# Sequence changes in a minibinder against an MmcQ/YjbR family DNA-binding protein

The target was a bacterial MmcQ/YjbR family DNA-binding protein, given here as a sequence that may be one domain of it.

Target sequence: MPHVTETVQWGDDLVFKVRGKMFAVAPLEPAKVSLSFKCTKEEFDELIERPGVIPAPYLARAHWVSLEEASAMPKAEVKRRLEEAHAIVYSGLPKKTRAELENPGS

Starting binder, the first current lead: LRAVLREMARRLEDYDRRAAAAPDEAGRRAVDRAFDEAGLRFIRENLDRFRAVIRSQPELWGRVRRRHGIPAPFDEEYLDEIAAEQ

Folding the sequences together gives this model.
């Protein structure tokens, strides 16, 4: 995946970014959730109905989901979802940034 | 500033209890939806307080957020997006 950076801060989280924007986070310590990642609205609405997949605490409005356990989703599907999360954030930045530049007062 | 963090934590503890008490998956989704709606209102009502704690006490914010399972994208940029939508 192009332009991905991986950051560990104070032994706490693995934060996955593209161009400085987060698309996935995994805690390094035992936590309530094992992985969180960005979705489209449509994927969010579908995924949160699955056992062990919840709206990310306080981030449902941004369409982030959290896996309560690693086993909540097959590994191959996790890989695809993370690639999709990366694509959402990667492709969205140029389009959103351009729109904001053209419409700063809207 | 500590008061908004305590309330955030209290809401998450209540959510955890309700989620654990849910009788089935439909009940769990109802608990999740209720938390999502109330949480968004809570954030909107306290935007300036959250901005202040993130700016002035970033290490404390990070510890509290991670302790309660709040993902890292809960940051000033996210708060700005919420504020813009009203």
């Amino acid at each position: 995946m192009p332009h991905v950076t991986e950051t560990v801060q104070w032994g706490d989280d693995l934060v996955f970014k593209v161009r400085g924007k987060m698309f996935a986070v995994a805690p390094l310590e035992p936590a309530k959730v094992s992985l969180s990642f960005k979705c489209t609205k449509e994927e969010f609405d579908e995924l949160i109905e699955r056992p062990g997949v919840i709206p990310a605490p306080y981030l449902a409005r941004a369409h982030w989901v959290s896996l309560e356990e690693a086993s909540a989703m097959p590994k191959a599907e996790v890989k695809r979802r993370l690639e999709e999360a990366h694509a959402i954030v990667y492709s969205g930045l140029p389009k959103k940034t351009r729109a904001e530049l053209e419409n700063p007062g809207s | 500033l500590r008061a908004v963090l305590r309330e955030m934590a209290r809401r998450l503890e209540d959510y955890d209890r309700r989620a654990a008490a849910a009788p089935d998956e439909a009940g769990r989704r109802a608990v999740d939806r209720a938390f999502d709606e109330a949480g968004l209102r809570f954030i909107r009502e306290n935007l300036d307080r959250f901005r202040a704690v993130i700016r002035s006490q970033p290490e404390l914010w990070g510890r509290v957020r991670r302790r309660h399972g709040i993902p890292a994208p809960f940051d000033e940029e996210y708060l700005d997006e919420i504020a813009a939508e009203q």

All structures and binding outcomes below were computed by a structure prediction model, not measured, and may not reflect real binding.

## D32->T/D36->M/P73->A

D32 and D36 lay on the binder's second helix, D32 against P55 of the target and D36 against P55 and A60. P73, in the loop before the last helix, packed on target residues M22, V25, L59 and W64. The variant's binding was predicted to be on par with that of the current lead, so the starting design was kept. T32 stayed on P55, M36 added F44 to its neighbours, and A73 kept only W64. A longer apolar side chain at 36 may have offset the smaller one at 73, though the joint test could not show this.

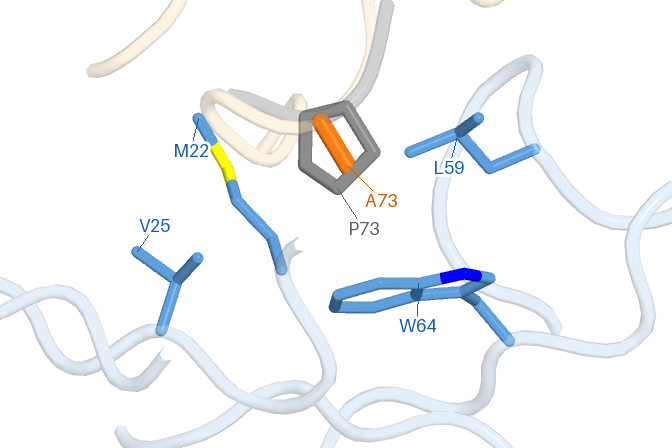
P73->A in close-up, with the old side chain in gray, the new one in orange and target residues M22, V25, L59 and W64 in blue. The close-ups each come from a single predicted structure, whose polar contacts are dashed; a bond that most other predictions lack is treated as absent in the text.

## G69->V/P71->V

Both replacements fell in the same binder loop. G69 made only slight contact with V33 and P57 of the target, while P71 sat against S36, A56 and L59. The pair was predicted to leave affinity for the target as it was, and the starting design remained the current lead. V69 had no lasting contact, and V71 moved to V25. Nearby, R65 of the binder lost its salt bridge with D13, but R65 and R66 both gained contacts with W10. These exchanges possibly balanced out.

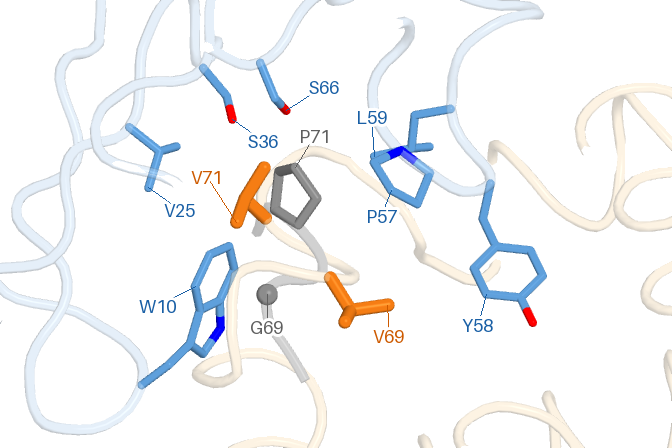
P71->V and G69->V, shown with target residues W10, V25, S36, P57, Y58, L59 and S66.

## R29->Q/L40->K

R29 and L40 were both on the second helix of the binder, R29 lying against E49 of the target and L40 against R61. By prediction, the variant should have bound the target as well as the current lead did; the starting design was retained. Q29 lost its steady contact, and K40 placed a positive charge near the positive R61. That pairing would be expected to be unfavourable, yet no net cost appeared. New hydrogen bonds from R66 of the binder to the backbone of W10 and K32 may have compensated.

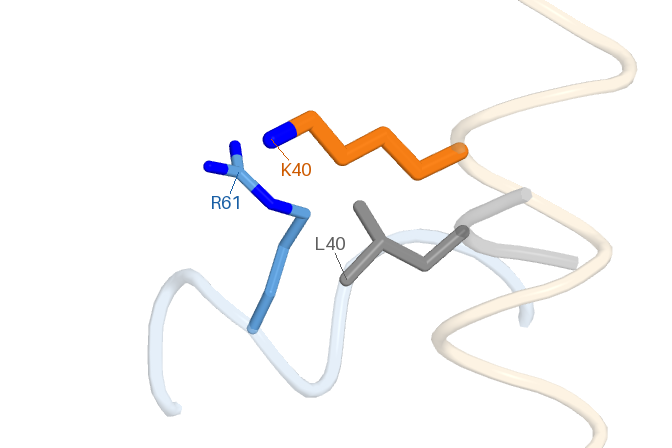
L40->K, shown with target residue R61.

## D36->S/P71->Q/F74->W

Here D36, which packed on P55 and A60, was replaced together with two loop residues: P71, against S36, A56 and L59, and F74, against Y58 and L59. The combination was computed to be binding-neutral, and the starting design stayed in place. S36 of the binder made only slight contact with P55 and A60. Q71 hydrogen-bonded to the target's own S36 and packed on V25, and W74 kept both of F74's neighbours. The retained aromatic character at 74 is a plausible reason that the larger ring was accommodated.

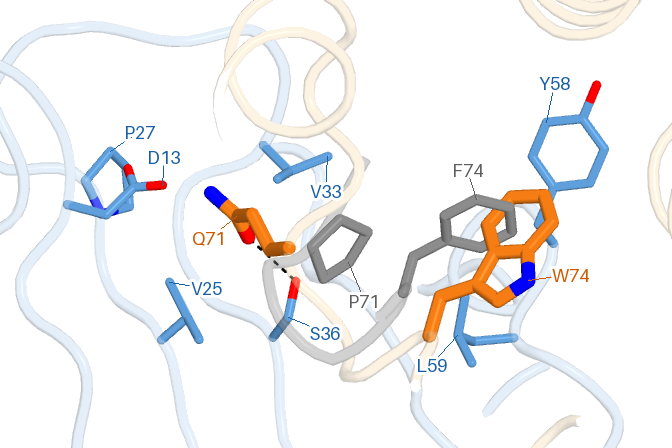
P71->Q and F74->W, shown with target residues D13, V25, P27, V33, S36, Y58 and L59.

## Y15->R

Y15, on the first helix of the binder, sat at the rim of the interface and only brushed I54 of the target. Carrying R15, the binder was predicted to be probably no different from the current lead, which therefore did not change. R15 reached I54, P55 and P57, but again only lightly. Elsewhere, P58 of the binder came to rest on W10, and R66 hydrogen-bonded to that residue's backbone. The new positive charge found no acidic partner, which may be why it brought no predicted benefit.

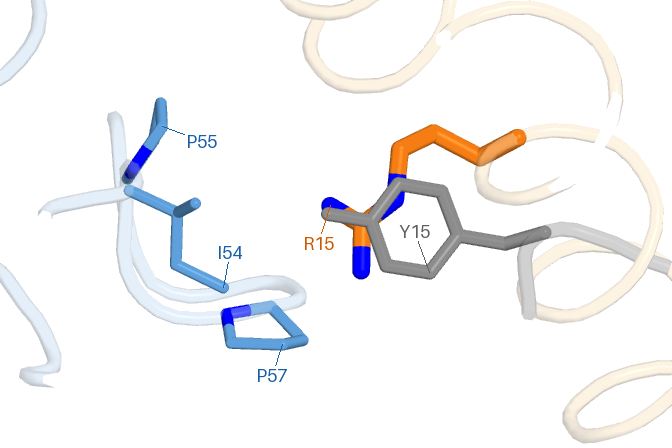
Y15->R, shown with target residues I54, P55 and P57.

## F74->I

This single replacement exchanged the aromatic ring of F74, which packed on Y58 and L59 of the target, for a branched aliphatic side chain. Binding of the F74->I variant was predicted to be weaker than that of the current lead, and the starting design was kept. The model no longer placed the binder reliably, so the contacts of I74 could not be described. Isoleucine is also hydrophobic, so greasiness alone was apparently not enough; the loss of the aromatic ring beside Y58 is a possible cause.

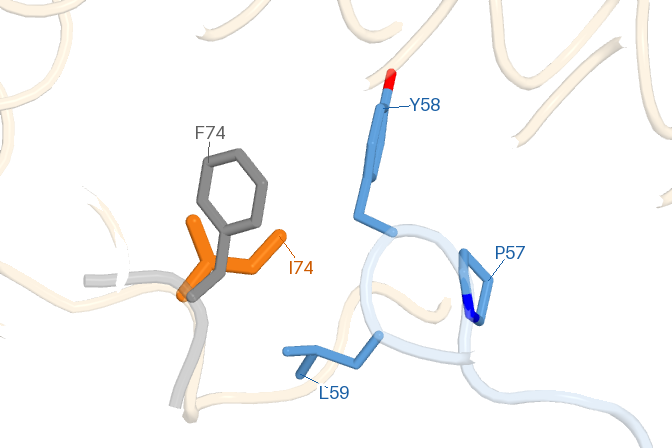
F74->I, shown with target residues P57, Y58 and L59.

## Y15->R/P73->A

Two replacements already described were now combined without others: Y15, in light contact with I54, became arginine, and P73, packed on M22, V25, L59 and W64, became alanine. Together they were predicted to leave affinity for the target unchanged, and the starting design remained the lead. R15 again made slight contact with I54, P55 and P57, while A73 kept only W64. The neighbouring P71 of the binder also settled on W64, which may have made up for part of the surface lost with the proline.

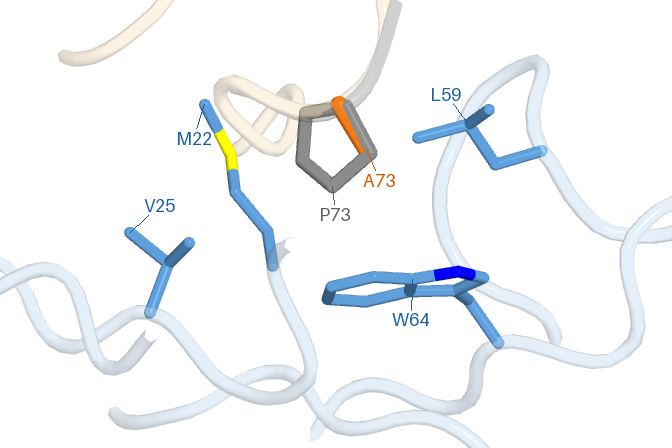
P73->A, shown with target residues M22, V25, L59 and W64.

## R11->Q

R11, on the first helix of the binder, only grazed Y58 of the target. The R11->Q variant should, by prediction, have bound the target as well as the current lead, and the starting design was again retained. Q11 both packed on Y58 and hydrogen-bonded to it. In exchange, the backbone hydrogen bond from M8 to Y58 was lost, as were the contacts of D32 with P55 and of D36 with A60. The polar glutamine seemed to suit the tyrosine, but the losses nearby probably cancelled its contribution.

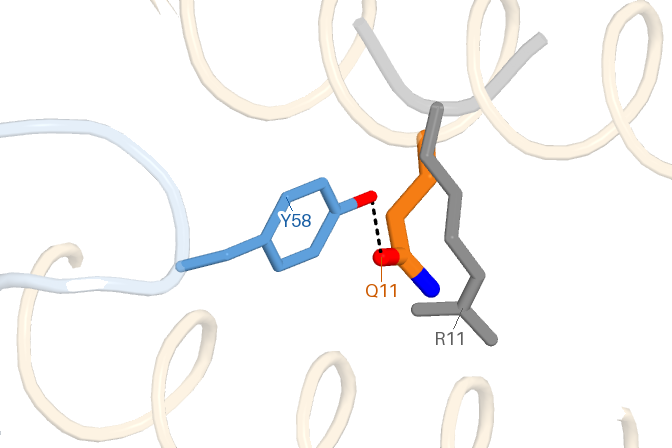
R11->Q, shown with target residue Y58.

## R11->Q/D36->M/F50->I

R11->Q was tried again, now with D36->M, which replaced an acidic residue packed on P55 and A60, and F50->I, at a position on the second helix with no steady target contact. The combination was predicted to be a gain for binding, and all three replacements were carried forward as the new current lead. Q11 packed on and hydrogen-bonded to Y58, and M36 covered F44, P55 and A60. I50 still touched nothing on the target. An apolar side chain probably suited the surface around 36 better than a charged one, but the gain could not be assigned to any one replacement.

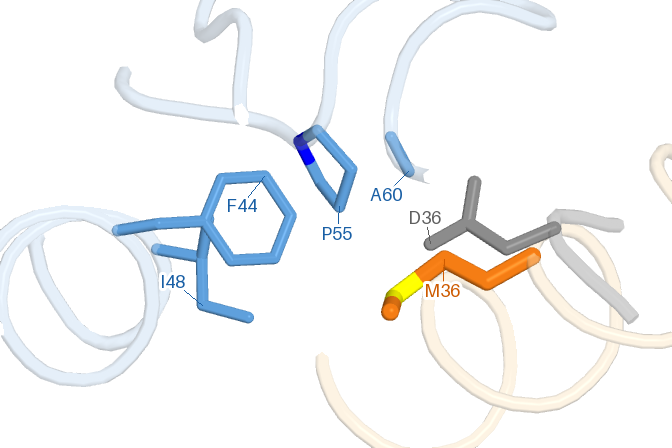
D36->M, shown with target residues F44, I48, P55 and A60.

## E25->M/R28->N/R29->L

These three replacements removed charged residues from the start of the second helix. In the current lead, E25 packed on P51 of the target, R28 formed a salt bridge with E68, and R29 packed on E49 and hydrogen-bonded to the backbone of I48, R50 and V53. With all three, the binder was predicted to be a far weaker one than the current lead, which was kept. No trustworthy placement of the binder emerged, so the new side chains' contacts remained unknown. Loss of the positive charges facing E49 and E68 is a likely contributor, although the three changes were not separated.

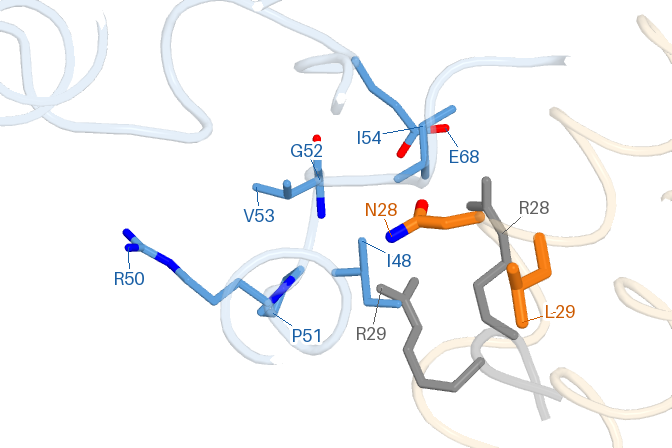
R29->L and R28->N, with the variant laid onto the earlier design's pose, beside target residues I48, R50, P51, G52, V53, I54 and E68.

## H68->F

H68, on the third helix of the binder, lay at the edge of the interface, in slight contact with K32 and P57. Binding of the H68->F variant was predicted to be on par with that of the current lead, which was left unchanged. F68 touched the same two residues just as lightly. With so little contact before or after, the change from a polar to an apolar ring probably had little to act on.

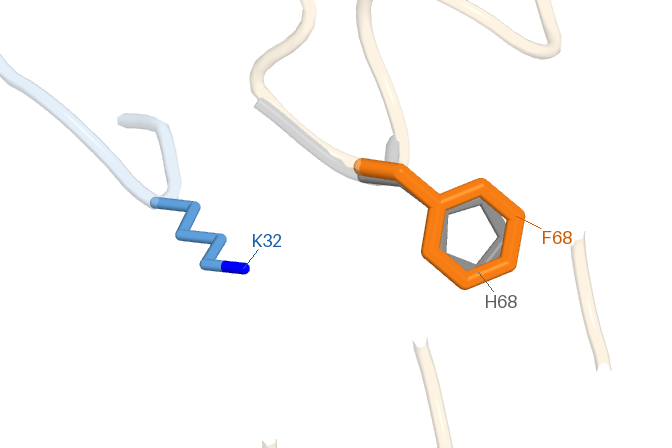
H68->F, shown with target residue K32.

## R2->P/A83->E

Neither position touched the target: R2 lay near the start of the binder chain, and A83 was on its last helix. The pair was nonetheless predicted to improve affinity for the target, and both replacements joined R11->Q, D36->M and F50->I in the new current lead. P2 and E83 also made no steady contact. The one recorded gain was a backbone hydrogen bond from H68 of the binder to K32. The contacts do not explain the improvement, nor do they show which replacement mattered.

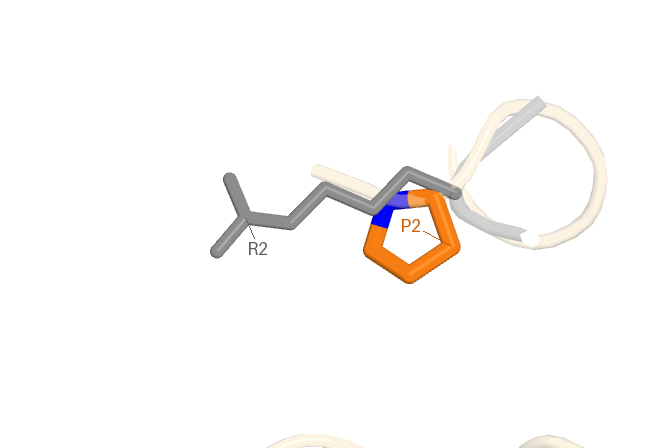
R2->P, with no target residue close enough to be drawn.

## Y15->R in the new lead

Y15->R was repeated in the changed background, where Y15 still only brushed I54. Here the R15 variant was predicted to bind the target less tightly than the current lead, which was retained. R15 formed a salt bridge with E68 of the target, but R28 lost its own bridge to that residue. Q11 also ceased to pack on Y58, and R29 no longer hydrogen-bonded to the backbone of I48. A likely reading is that two arginines competed for one acidic partner.

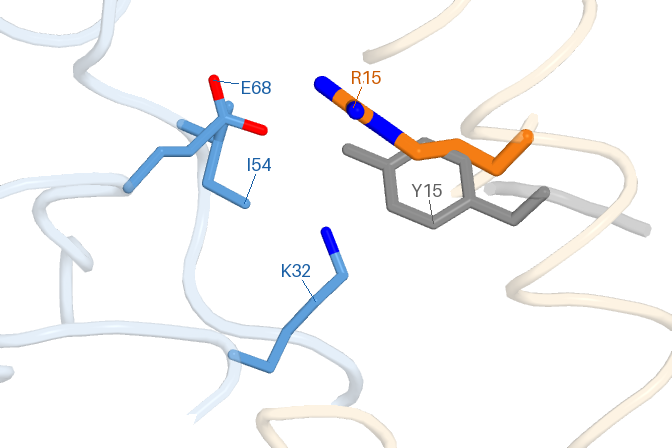
Y15->R, shown with target residues K32, I54 and E68.

## G62->M/A72->W

G62, on the third helix, had no steady contact with the target, whereas the loop residue A72 packed on M22 and V25. Both were replaced by much larger side chains. The pair was predicted to be a severe loss for binding, and the current lead stayed as it was. M62 packed on W10, and W72 hydrogen-bonded to Q9 while covering W10, V15, M22 and V25. P73 of the binder lost its contact with V25, and H68 its backbone hydrogen bond to K32. Added contact thus did not bring better predicted binding; the bulk may have strained the loop, but the two changes were not tested apart.

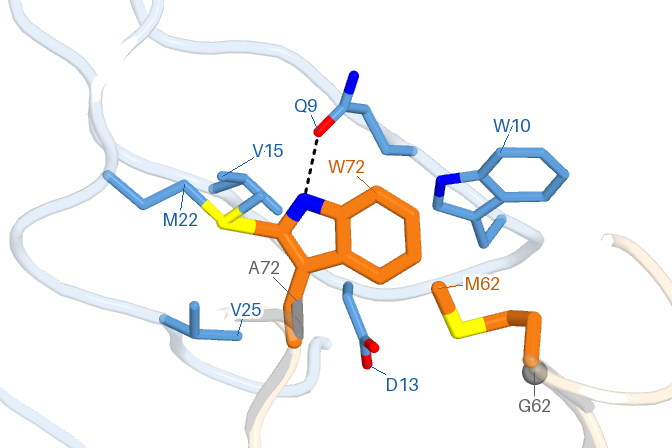
A72->W and G62->M, shown with target residues Q9, W10, D13, V15, M22 and V25.

## E59->G/R67->Q/F74->S

E59 had no steady target contact, R67 only grazed K32, and F74 packed on Y58 and L59. With all three replaced, the binder was predicted to be probably no different in strength from the current lead, which was kept. The whole binder shifted on the target. S74 made slight contact with W10 instead, G59 and Q67 made no steady contact, and D32 moved from P55 to I54. The shift may have compensated for the missing ring at 74, so this result tempers, without overturning, the case for an aromatic residue there.

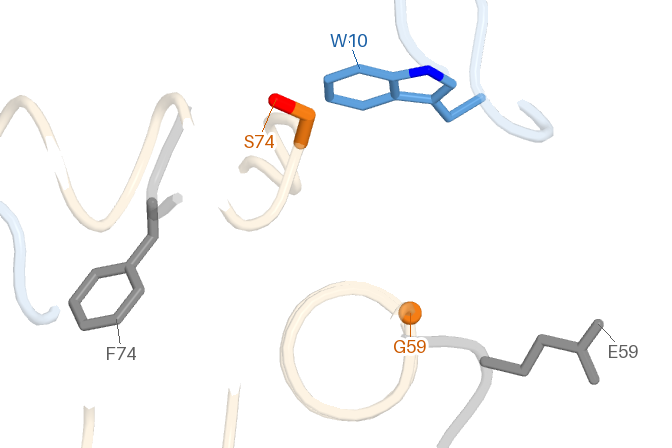
F74->S and E59->G, with the old binder laid onto the new pose, beside target residue W10.

## W61->F

W61, on the third helix of the binder, had no steady contact with the target. Binding of the W61->F variant was predicted to be stronger than that of the current lead, and F61 was carried forward with the five earlier replacements. F61 did not touch the target either. L12 gained contact with P57 and I82 with R61, while H68 lost its backbone hydrogen bond to K32. The smaller aromatic ring may have acted through the binder's own packing, but the contacts do not establish this.

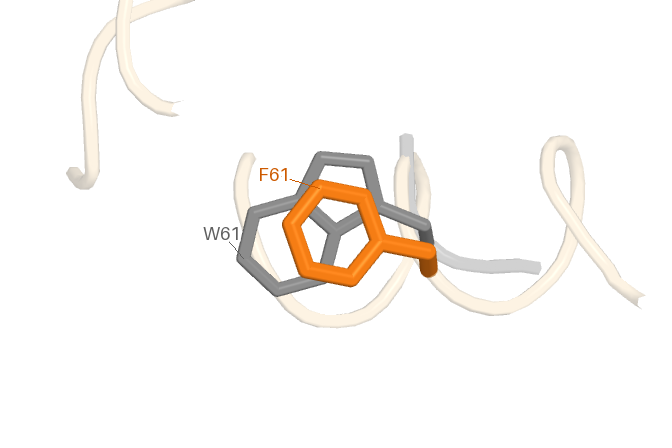
W61->F, with no target residue close enough to be drawn.

## Y15->R/D16->E/P73->A

Y15, lightly touching K32 and I54, was replaced along with its neighbour D16, which formed a salt bridge with K32, and P73, packed on M22, V25, L59 and W64. The combination was predicted to weaken affinity for the target, and the current lead was unchanged. E16 preserved the bridge to K32, as expected from its equal charge, and A73 kept M22 and W64. R15 only grazed I54 and E68, yet R28 again lost its salt bridge with E68. Crowding of positive charge near E68 is a possible cause, though the replacements were not separated.

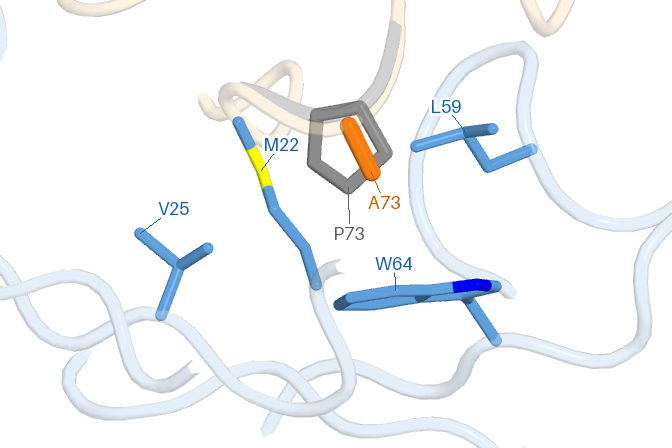
P73->A, shown with target residues M22, V25, L59 and W64.

## The overall best design

The overall best was the W61->F variant, carrying R2->P, R11->Q, D36->M, F50->I, W61->F and A83->E. It was predicted to bind far better than the starting design.

Final binder: LPAVLREMARQLEDYDRRAAAAPDEAGRRAVDRAFMEAGLRFIRENLDRIRAVIRSQPELFGRVRRRHGIPAPFDEEYLDEIEAEQ

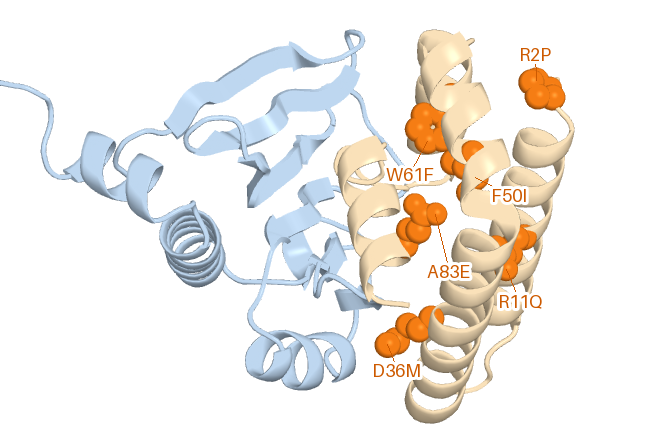
The whole final complex, with the target in pale blue, the binder in pale orange and the side chains that differ from the start as orange spheres.

## What this target wants from a binder

The predictions favoured a binder that surrounds Y58 of the target with apolar and aromatic side chains. In the final model, M8, L12, F35, I43, I70, F74 and Y78 all packed there, and Q11 added a hydrogen bond. At 74 an aromatic residue is the safest choice: isoleucine alone was predicted to be worse, whereas tryptophan was tolerated in company. Serine was tolerated too, but only with other changes and a shifted pose.

Position 36 should probably be apolar and long enough to cover F44, P55 and A60. Methionine occurred in the improved design, but it was never tested alone, and serine in a combination cost nothing.

Charge should be matched along the rim. D16 faced K32, R28 faced E68, R65 faced D13, E77 faced K21 and E85 faced R61. Removing E25, R28 and R29 together was predicted to be very damaging, although R29->Q with L40->K was neutral. A further arginine at 15 is best avoided where R28 already holds E68; it was harmless only in the starting background.

The loop from 70 to 74 should fit closely against M22, V25, L59 and W64. Alanine at 73 and valine or glutamine at 71 were tolerated in some variants, but tryptophan at 72, tested with G62->M, accompanied a large predicted loss. Finally, positions away from the target deserve attention: W61->F alone, and R2->P with A83->E, were predicted to help without touching it, for reasons the contacts leave open.